Side-chain swaps in an antibody Fv against a Pseudomonadota AB hydrolase-1 domain-containing protein

Target, possibly a single domain of the full protein: MQAILVHGMGRTPLSMLLLARRLRAKGIEPALFGYSAALEGWERCRTRLRRFIEMRLSDGNFVAIGHSLGCVLIRAVAADLQIKPRACFFLAPPAVEPHVA

Starting Fv: VH: EVQLLESGGGLVQPGGSLRLSCAASGLSFKSWESTWVRQAPGKGLEWVSGIIAYNGYTYYADSVKGRFTISRDNSKNTLYLQMNSLRAEDTAVYYCAKRYHAASGFDYWGQGTLVTVSS VL: DIQMTQSPSSLSASVGDRVTITCRSSQGISDYLAWYQQKPEKAPQSLIYAADELESGVPSRFSGSGSGTDFTLTISNLQPEDFATYYCQQSKKPPYTFGGGTKVEIK

In silico complex, binder last:
């Protein structure tokens, strides 16, 4: 079982290290995705996350875990994935998608 | 080191059958997808059939549906193509090919095995 | 089925030239597009996947671009070993159709 961890706005993959440690202690292998919507643009972030998932996984035995803006990014990518996660977990998601146009 | 080795090609009469095999070493057929691709003499590449590793779903080109069956044996690390009701237009070199991730191309290919369908 | 239209069907070029090969899909395929090189009597070799990602060991003179329906393979500074036939293939959904091929010949 793998977990794809997607951090929030203004954060780095390091912000999810404690969660990653806890997942690994339970036998779940974490993979931390890093991005900057400000530096890359939203569509680039979406493409990079899709490729990150599809280049690491050969089956659907994974979960996606997002924090804040990371939740929005996961939702934006989910429709395009060839492999669906078993579940998605959203920590502190925004009420609306902030990147609309 | 990944190697794919096709076998089972040969000369067969129209209406006949052949079974192609593709033995893999170095990597398993648990990758994202394994396929058969053919190339008629002097012609381009034609995708024939594929099998998705994680769910076992099979797919076929319209030109071979109902006549060809792709299968695998994970214990022998071998991919198969059962070809029935062969026609002259099935004459080609048959390659097996493999991709390991959903985003990758078919980055591992065998050497090909020739199938000739002729009276 | 997604049809892949590749052009030109052949071209002549000299060592050192820059050549461009195009591939168009009949439906949107995002970036699920691969490029292959095939030399006579040999199996195809993967060059590019995901429209623009070079396979390991492929020289940097090869580049790919495009998304959606229009895709391009560019070979800069053409070398003697680059004279071959090139195919595109969509990997969005089965059947994973190939383009008709482009034969690159020495002028």
């Amino acid at each position: 079982m793998q977990a794809i961890l997607v951090h929030g706005m203004g954060r780095t993959p390091l912000s999810m290290l404690l969660l990653a440690r806890r997942l690994r202690a339970k036998g779940i292998e974490p993979a931390l995705f890093g991005y900057s919507a400000a530096l890359e643009g939203w569509e680039r972030c979406r493409t990079r996350l899709r490729r990150f998932i599809e280049m690491r996984l050969s089956d659907g035995n994974f979960v996606a875990i997002g924090h804040s803006l990371g939740c929005v990014l996961i939702r934006a990518v989910a429709a395009d994935l060839q492999i669906k996660p078993r579940a998605c977990f959203f920590l502190a998601p925004p009420a609306v998608e902030p990147h609309v146009a | 080191e990944v190697q794919l080795l096709e076998s089972g090609g040969g000369l067969v009469q129209p209406g006949g059958s052949l079974r192609l095999s593709c033995a893999a070493s170095g990597l398993s057929f648990k990758s994202w997808e394994s396929t058969w691709v053919r190339q008629a003499p002097g012609k381009g590449l034609e995708w024939v059939s594929g099998i998705i590793a994680y769910n076992g779903y099979t797919y076929y080109a319209d030109s071979v549906k109902g006549r060809f069956t792709i299968s695998r044996d994970n214990s022998k690390n071998t991919l198969y193509l059962q070809m029935n009701s062969l026609r002259a237009e099935d004459t080609a070199v048959y390659y097996c090919a493999k991709r390991y991730h959903a985003a990758s191309g078919f980055d591992y290919w065998g050497q090909g095995t020739l199938v000739t369908v002729s009276s | 089925d997604i049809q892949m239209t590749q052009s030109p069907s052949s071209l002549s070029a000299s060592v050192g030239d820059r050549v461009t090969i195009t591939c168009r899909s009949s439906q949107g395929i995002s970036d699920y597009l691969a490029w292959y090189q095939q030399k006579p009597e040999k199996a195809p070799q993967s060059l590019i996947y995901a429209a623009d990602e070079l396979e390991s060991g492929v020289p940097s003179r090869f580049s790919g671009s495009g998304s959606g329906t229009d895709f391009t393979l560019t070979i800069s500074n053409l070398q003697p070993e680059d004279f071959a036939t090139y195919y595109c293939q969509q990997s969005k959904k089965p059947p994973y159709t190939f383009g008709g091929g482009t034969k690159v010949e020495i002028k």

The site comprised helical residues R50, R51, E54 and M55 and loop residues including S58, D59, Q82 and I83. Target residues carry no prefix here, while H: and L: mark the binder's heavy and light chains, each numbered sequentially. All structures were computed, and every verdict on binding came from a prediction, not a measurement.

At the start, CDR-H3 lay across E54 and M55, while H:W32 and H:Y54 met the target's loops. On the light chain, L:D31, L:D52 and L:E53 faced the two arginines. Each trial was built on the best design so far, called the reference, and compared with it.

Trial 1 swapped W to I at position H:32 and S to D at position H:104, and predicted binding was weaker. H:W32, in CDR-H1, had rested against S58, Q82 and I83, while H:S104 only grazed M55. The variant could not be placed reliably on the target. Losing a broad ring or putting a charge near methionine could each have hurt.

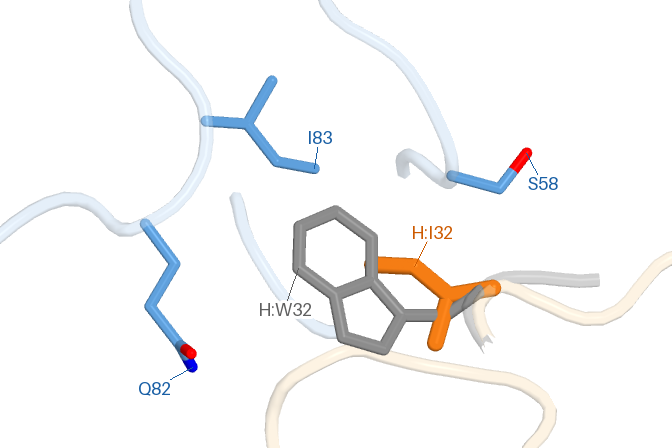
W to I at position H:32, overlaid on the earlier pose near S58, Q82 and I83, with the old side chain gray, the new one orange and target residues blue. In every panel, a dashed line is a polar contact in that particular model; some don't hold up in repeat predictions, and the text doesn't count them.

Trial 2, with H to I at position H:101 and Y to A at position L:32, came out behind in the prediction. H:H101 had lain against M55 and hydrogen-bonded to its backbone. L:Y32 had hydrogen-bonded to R50 and E54 and touched Q82. No dependable pose emerged, but neither new side chain could form hydrogen bonds, and alanine offered far less surface than tyrosine.

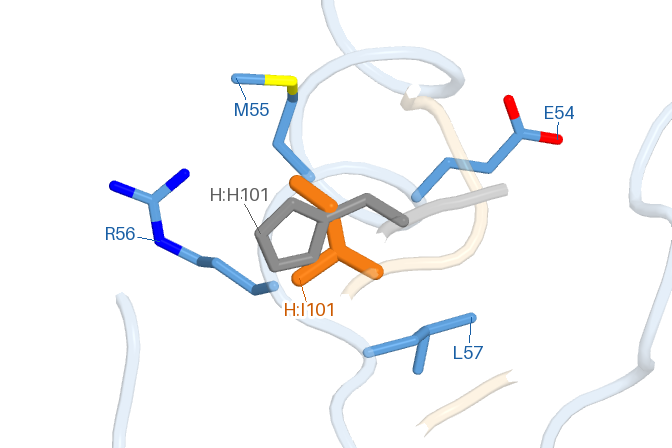
H to I at position H:101, with E54, M55, R56 and L57.

In trial 3, R to Y at position H:99 and S to D at position L:91 lowered predicted affinity. Both original residues, in the third CDRs of their chains, had only brushed Q82. The variant's placement was uncertain, and such faint contacts did not explain the loss.

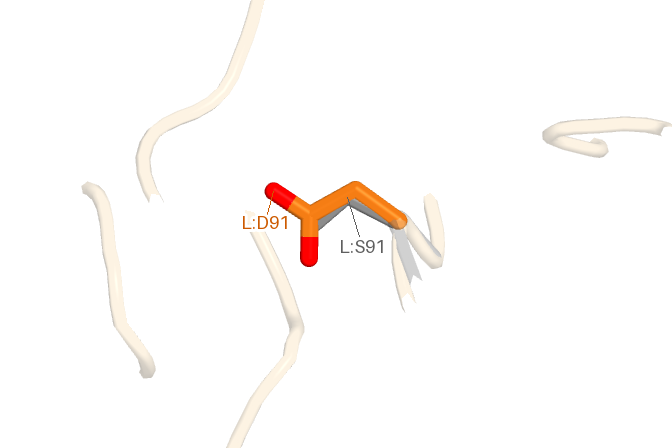
S to D at position L:91, overlaid on the earlier pose, with no target residue near enough to draw.

Trial 4 combined Y to R at position H:54 with D to E at position L:31 and was expected to be a weaker binder. H:Y54, in CDR-H2, had leaned on D59, and L:D31, in CDR-L1, had formed salt bridges with R50 and R51. Both new charges suited their neighbours on paper, yet no trustworthy pose resulted. The longer side chains may have held those charges in the wrong places.

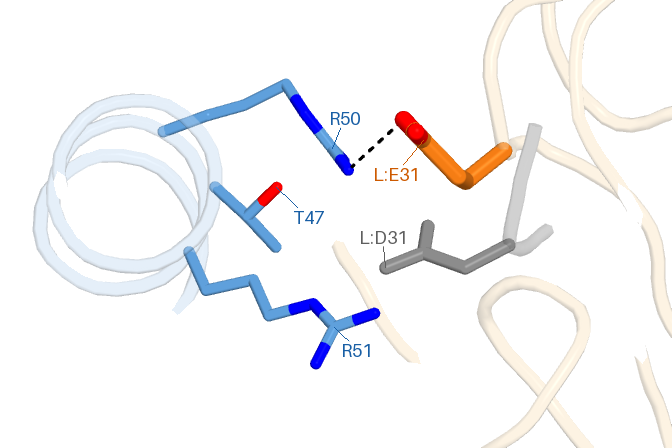
D to E at position L:31, with T47, R50 and R51.

Trial 5 made D to P at position L:31 and Y to F at position L:49, and the pair fell behind in the prediction. Proline removed the charge that had paired with R50 and R51. Phenylalanine kept the framework ring that had rested on M55, dropping only its hydroxyl. The lost charge seemed the likelier cause, though the pose was too uncertain to check.

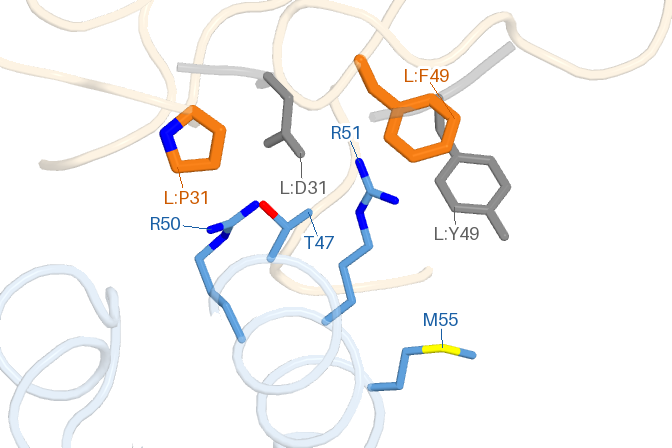
D to P at position L:31 and Y to F at position L:49, with T47, R50, R51 and M55.

With Y to F at position H:54 and Y to T at position L:32, trial 6 had lower predicted affinity. The ring beside D59 was retained, but threonine was probably too short to reproduce the hydrogen bonds from L:Y32 to R50 and E54. Again the complex could not be modelled with confidence, and the starting design remained the reference.

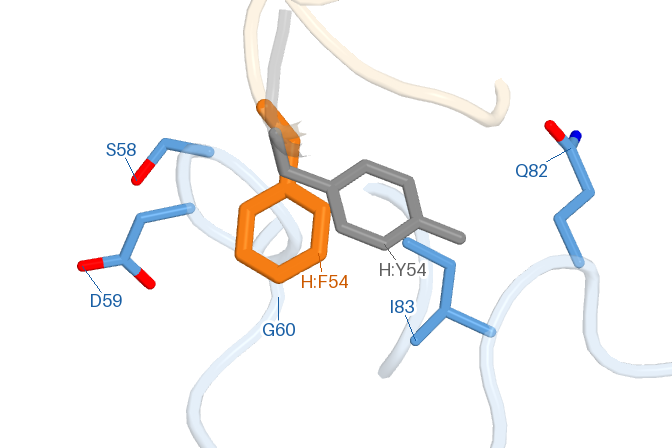
Y to F at position H:54, with S58, D59, G60, Q82 and I83.

Trial 7 swapped Y to L at position H:100 and S to Y at position L:91, and predicted binding was stronger. H:Y100 had skimmed S58, and the leucine skimmed L57 instead. L:Y91 touched Q82 as lightly as the serine had, and H:A102 lost a backbone hydrogen bond to Q82. These contacts did not account for the gain, which may have come from how the loops supported each other. Both swaps entered the reference.

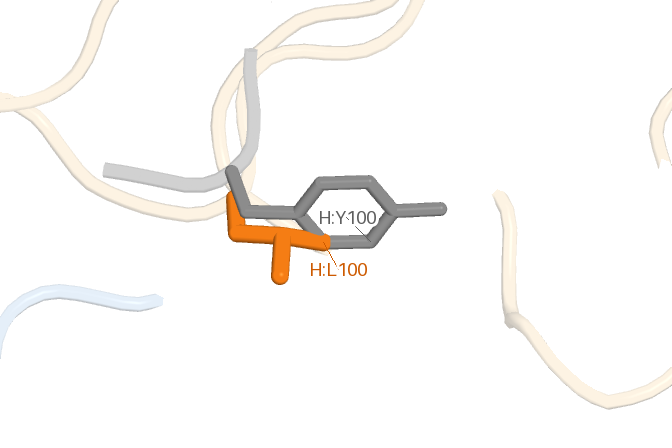
Y to L at position H:100, with no target residue close enough to appear.

Trial 8, carrying Y to V at position L:49 and K to L at position L:92, was expected to be a weaker binder. L:Y49 had covered M55, while L:K92 had been at the fringe of Q82. No reliable pose was found. Short, branched valine may have left M55 uncovered, though the loss of the lysine could also have mattered.

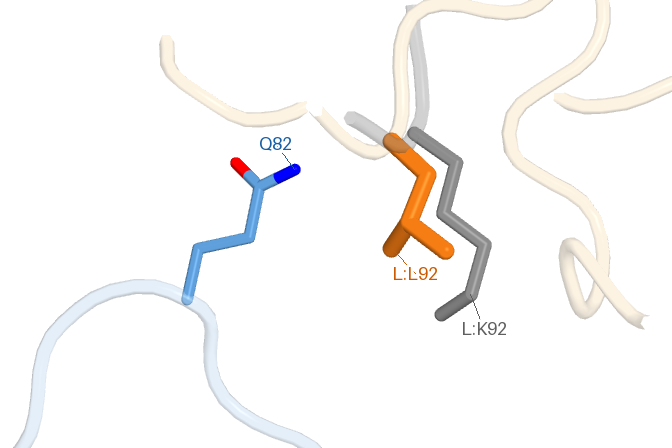
K to L at position L:92, with Q82.

In trial 9, R to H at position H:99 and L to F at position H:100 gave weaker predicted binding. The old residues had made only glancing contact with Q82 and L57, respectively. The variant's pose was unresolved, and the contacts offered no explanation. Adjacent rings might have altered the shape of CDR-H3.

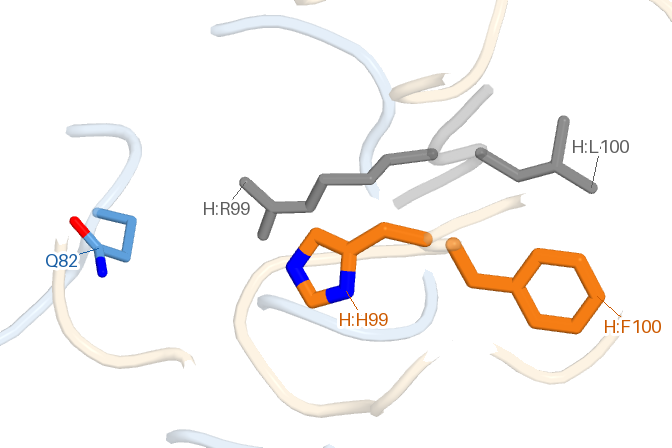
R to H at position H:99 and L to F at position H:100, with Q82.

Trial 10 paired Y to F at position H:54 with Y to R at position L:49, and predicted affinity was about the same. H:F54 lay against D59 and I83 just as the tyrosine did in the reference, so the hydroxyl appeared dispensable. That cast more suspicion on the L:32 swap in trial 6. L:R49 made less contact with M55, while H:A102 regained its backbone hydrogen bond to Q82. Neither swap was kept.

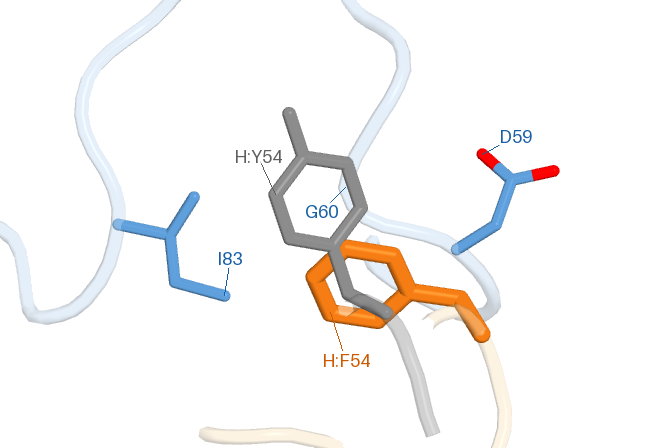
Y to F at position H:54, with D59, G60 and I83.

Trial 11, with W to Y at position H:32 and R to A at position H:99, came out level in the prediction. In the reference, H:W32 rested on L57 and I83. Tyrosine kept I83 and traded L57 for S58, suggesting that a smaller aromatic could serve. H:A99 gave up the arginine's faint contact with Q82. The reference was unchanged.

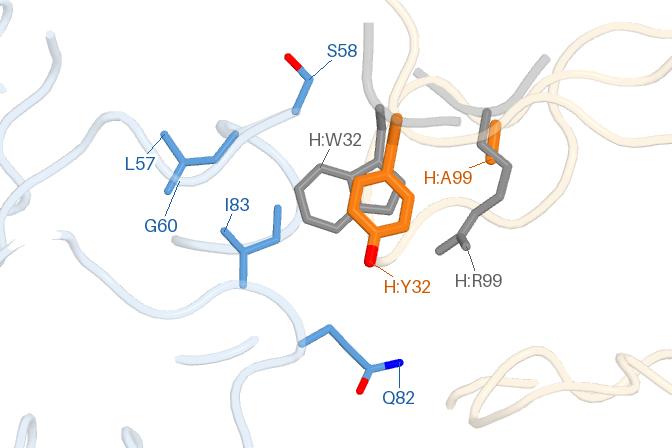
W to Y at position H:32 and R to A at position H:99, with L57, S58, G60, Q82 and I83.

For trial 12, L to H at position H:100 and Y to M at position L:49 left predicted binding essentially unchanged. H:H100 lost the light touch on L57, and L:M49 only grazed M55. Together with trial 10, this suggested that close contact between L:49 and M55 was optional, weakening that explanation for trial 8. These swaps were not retained.

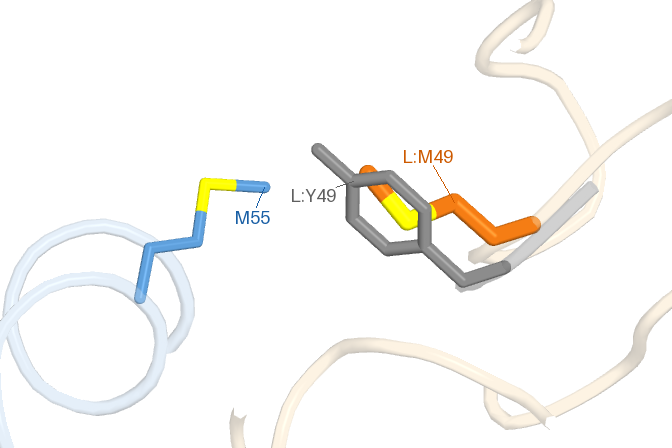
Y to M at position L:49, with M55.

Trial 13 combined W to Y at position H:32 with A to L at position H:103 and came out ahead in the prediction. H:Y32 again met S58 and I83. H:A103 had touched E54 and M55, and leucine extended this contact to R51, plausibly adding nonpolar surface along the helix. Since H:Y32 had been part of a level result in trial 11, leucine was the likelier contributor, although it was never tested alone. This variant became the reference.

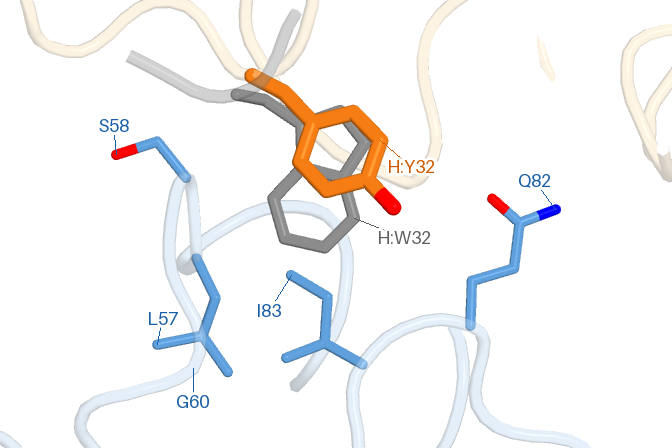
W to Y at position H:32, with L57, S58, G60, Q82 and I83.

Trial 14 swapped A to Q at position H:102 and D to Q at position L:52, and predicted affinity was lower. H:Q102 kept alanine's backbone hydrogen bond with E54 and its contacts with E54 and I83. Neutral L:Q52, in CDR-L2, lost the salt bridge to R51 and found no lasting replacement. Elsewhere, H:Y54 shifted from G60 to I83, and L:K92 gained a backbone hydrogen bond to Q82. The broken salt bridge was the most evident explanation.

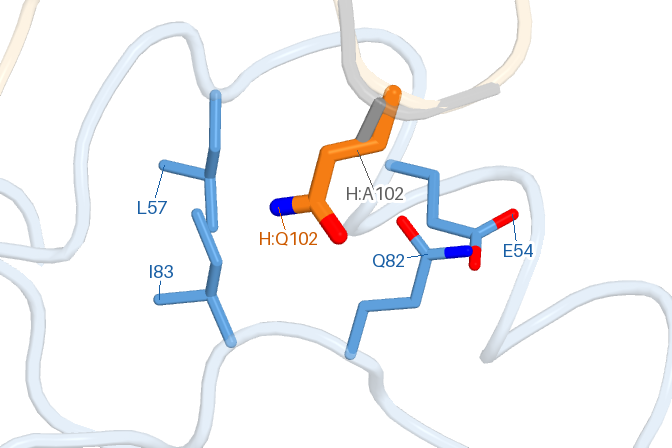
A to Q at position H:102, with E54, L57, Q82 and I83.

Y to R at position H:54 and R to L at position H:99 put trial 15 behind in the prediction. H:R54 stayed against D59 and hydrogen-bonded to its backbone, but formed no salt bridge and lost the tyrosine's contact with G60. H:L99 no longer reached Q82. H:A102 lost contact with I83, while L:K92 gained a backbone hydrogen bond to Q82. As in trial 4, arginine may have fitted this loop less well than a flat ring.

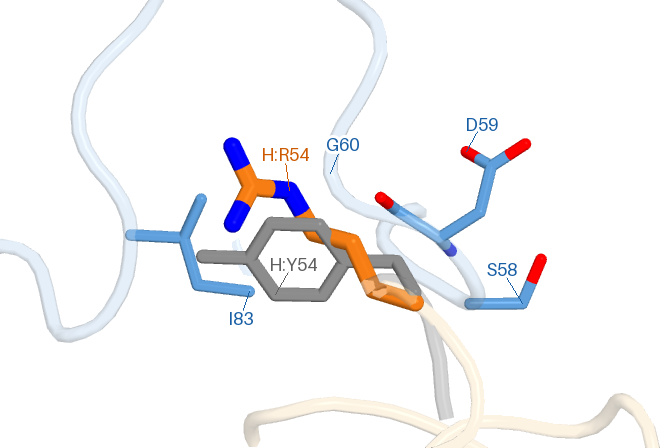
Y to R at position H:54, with S58, D59, G60 and I83.

Trial 16, with H to R at position H:101 and S to I at position L:30, was expected to be a stronger binder. H:R101 preserved both the contact with M55 and the hydrogen bond to its backbone, a bond that the isoleucine side chain of trial 2 could not offer. L:S30 had just reached R50, whereas L:I30 settled against D80. H:L103 also gained a backbone-to-backbone hydrogen bond with E54. Either swap could have contributed, and both were carried forward.

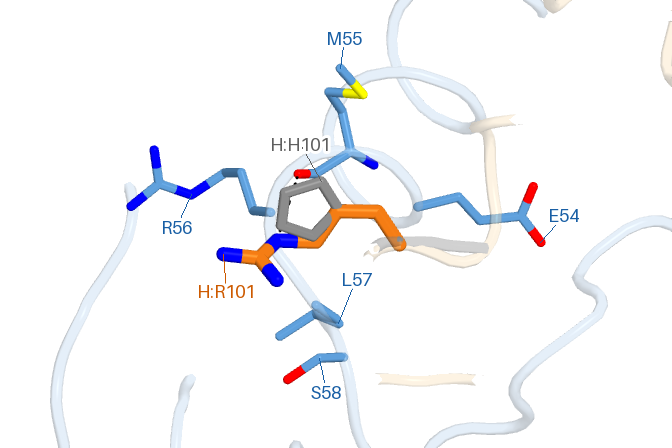
H to R at position H:101, with E54, M55, R56, L57 and S58.

The design from trial 16 was the best overall, carrying H:Y32, H:L100, H:R101, H:L103, L:I30 and L:Y91. Its predicted binding was far stronger than that of the starting design, though confidence in the modelled interface was only moderate.

Final Fv: VH: EVQLLESGGGLVQPGGSLRLSCAASGLSFKSYESTWVRQAPGKGLEWVSGIIAYNGYTYYADSVKGRFTISRDNSKNTLYLQMNSLRAEDTAVYYCAKRLRALSGFDYWGQGTLVTVSS VL: DIQMTQSPSSLSASVGDRVTITCRSSQGIIDYLAWYQQKPEKAPQSLIYAADELESGVPSRFSGSGSGTDFTLTISNLQPEDFATYYCQQYKKPPYTFGGGTKVEIK

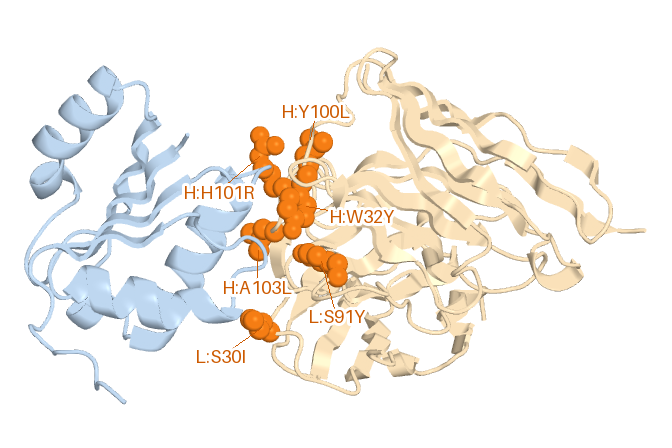
The final complex, with the target pale blue, the binder pale orange and side chains that differ from the start as orange spheres.

On the target's helix, the predictions favored acidic side chains facing the arginines: L:D31 for R50 and R51, and L:D52 and L:E53 for R51. They also favored tyrosine at L:32, hydrogen-bonding to R50 and E54. CDR-H3 carried the centre of the interface, with a hydrogen-bond donor at H:101 for the M55 backbone, alanine at H:102 and a larger nonpolar side chain at H:103, the latter two pairing with E54 through the backbone.

Toward the target's loops, the predictions favored aromatic rings at H:32 and H:54, with isoleucine at L:30 against D80. H:R99 hydrogen-bonded to Q82 in the final model, although alanine had been tolerated there earlier. H:L100 and L:Y91 arrived together in a predicted gain that their contacts did not explain. Because swaps always came in pairs, individual effects remained inferences. With that caveat, the predictions argued against replacing L:D31 or L:D52, shrinking L:Y32, putting isoleucine at H:32 or H:101, or placing arginine at H:54 merely because D59 was nearby.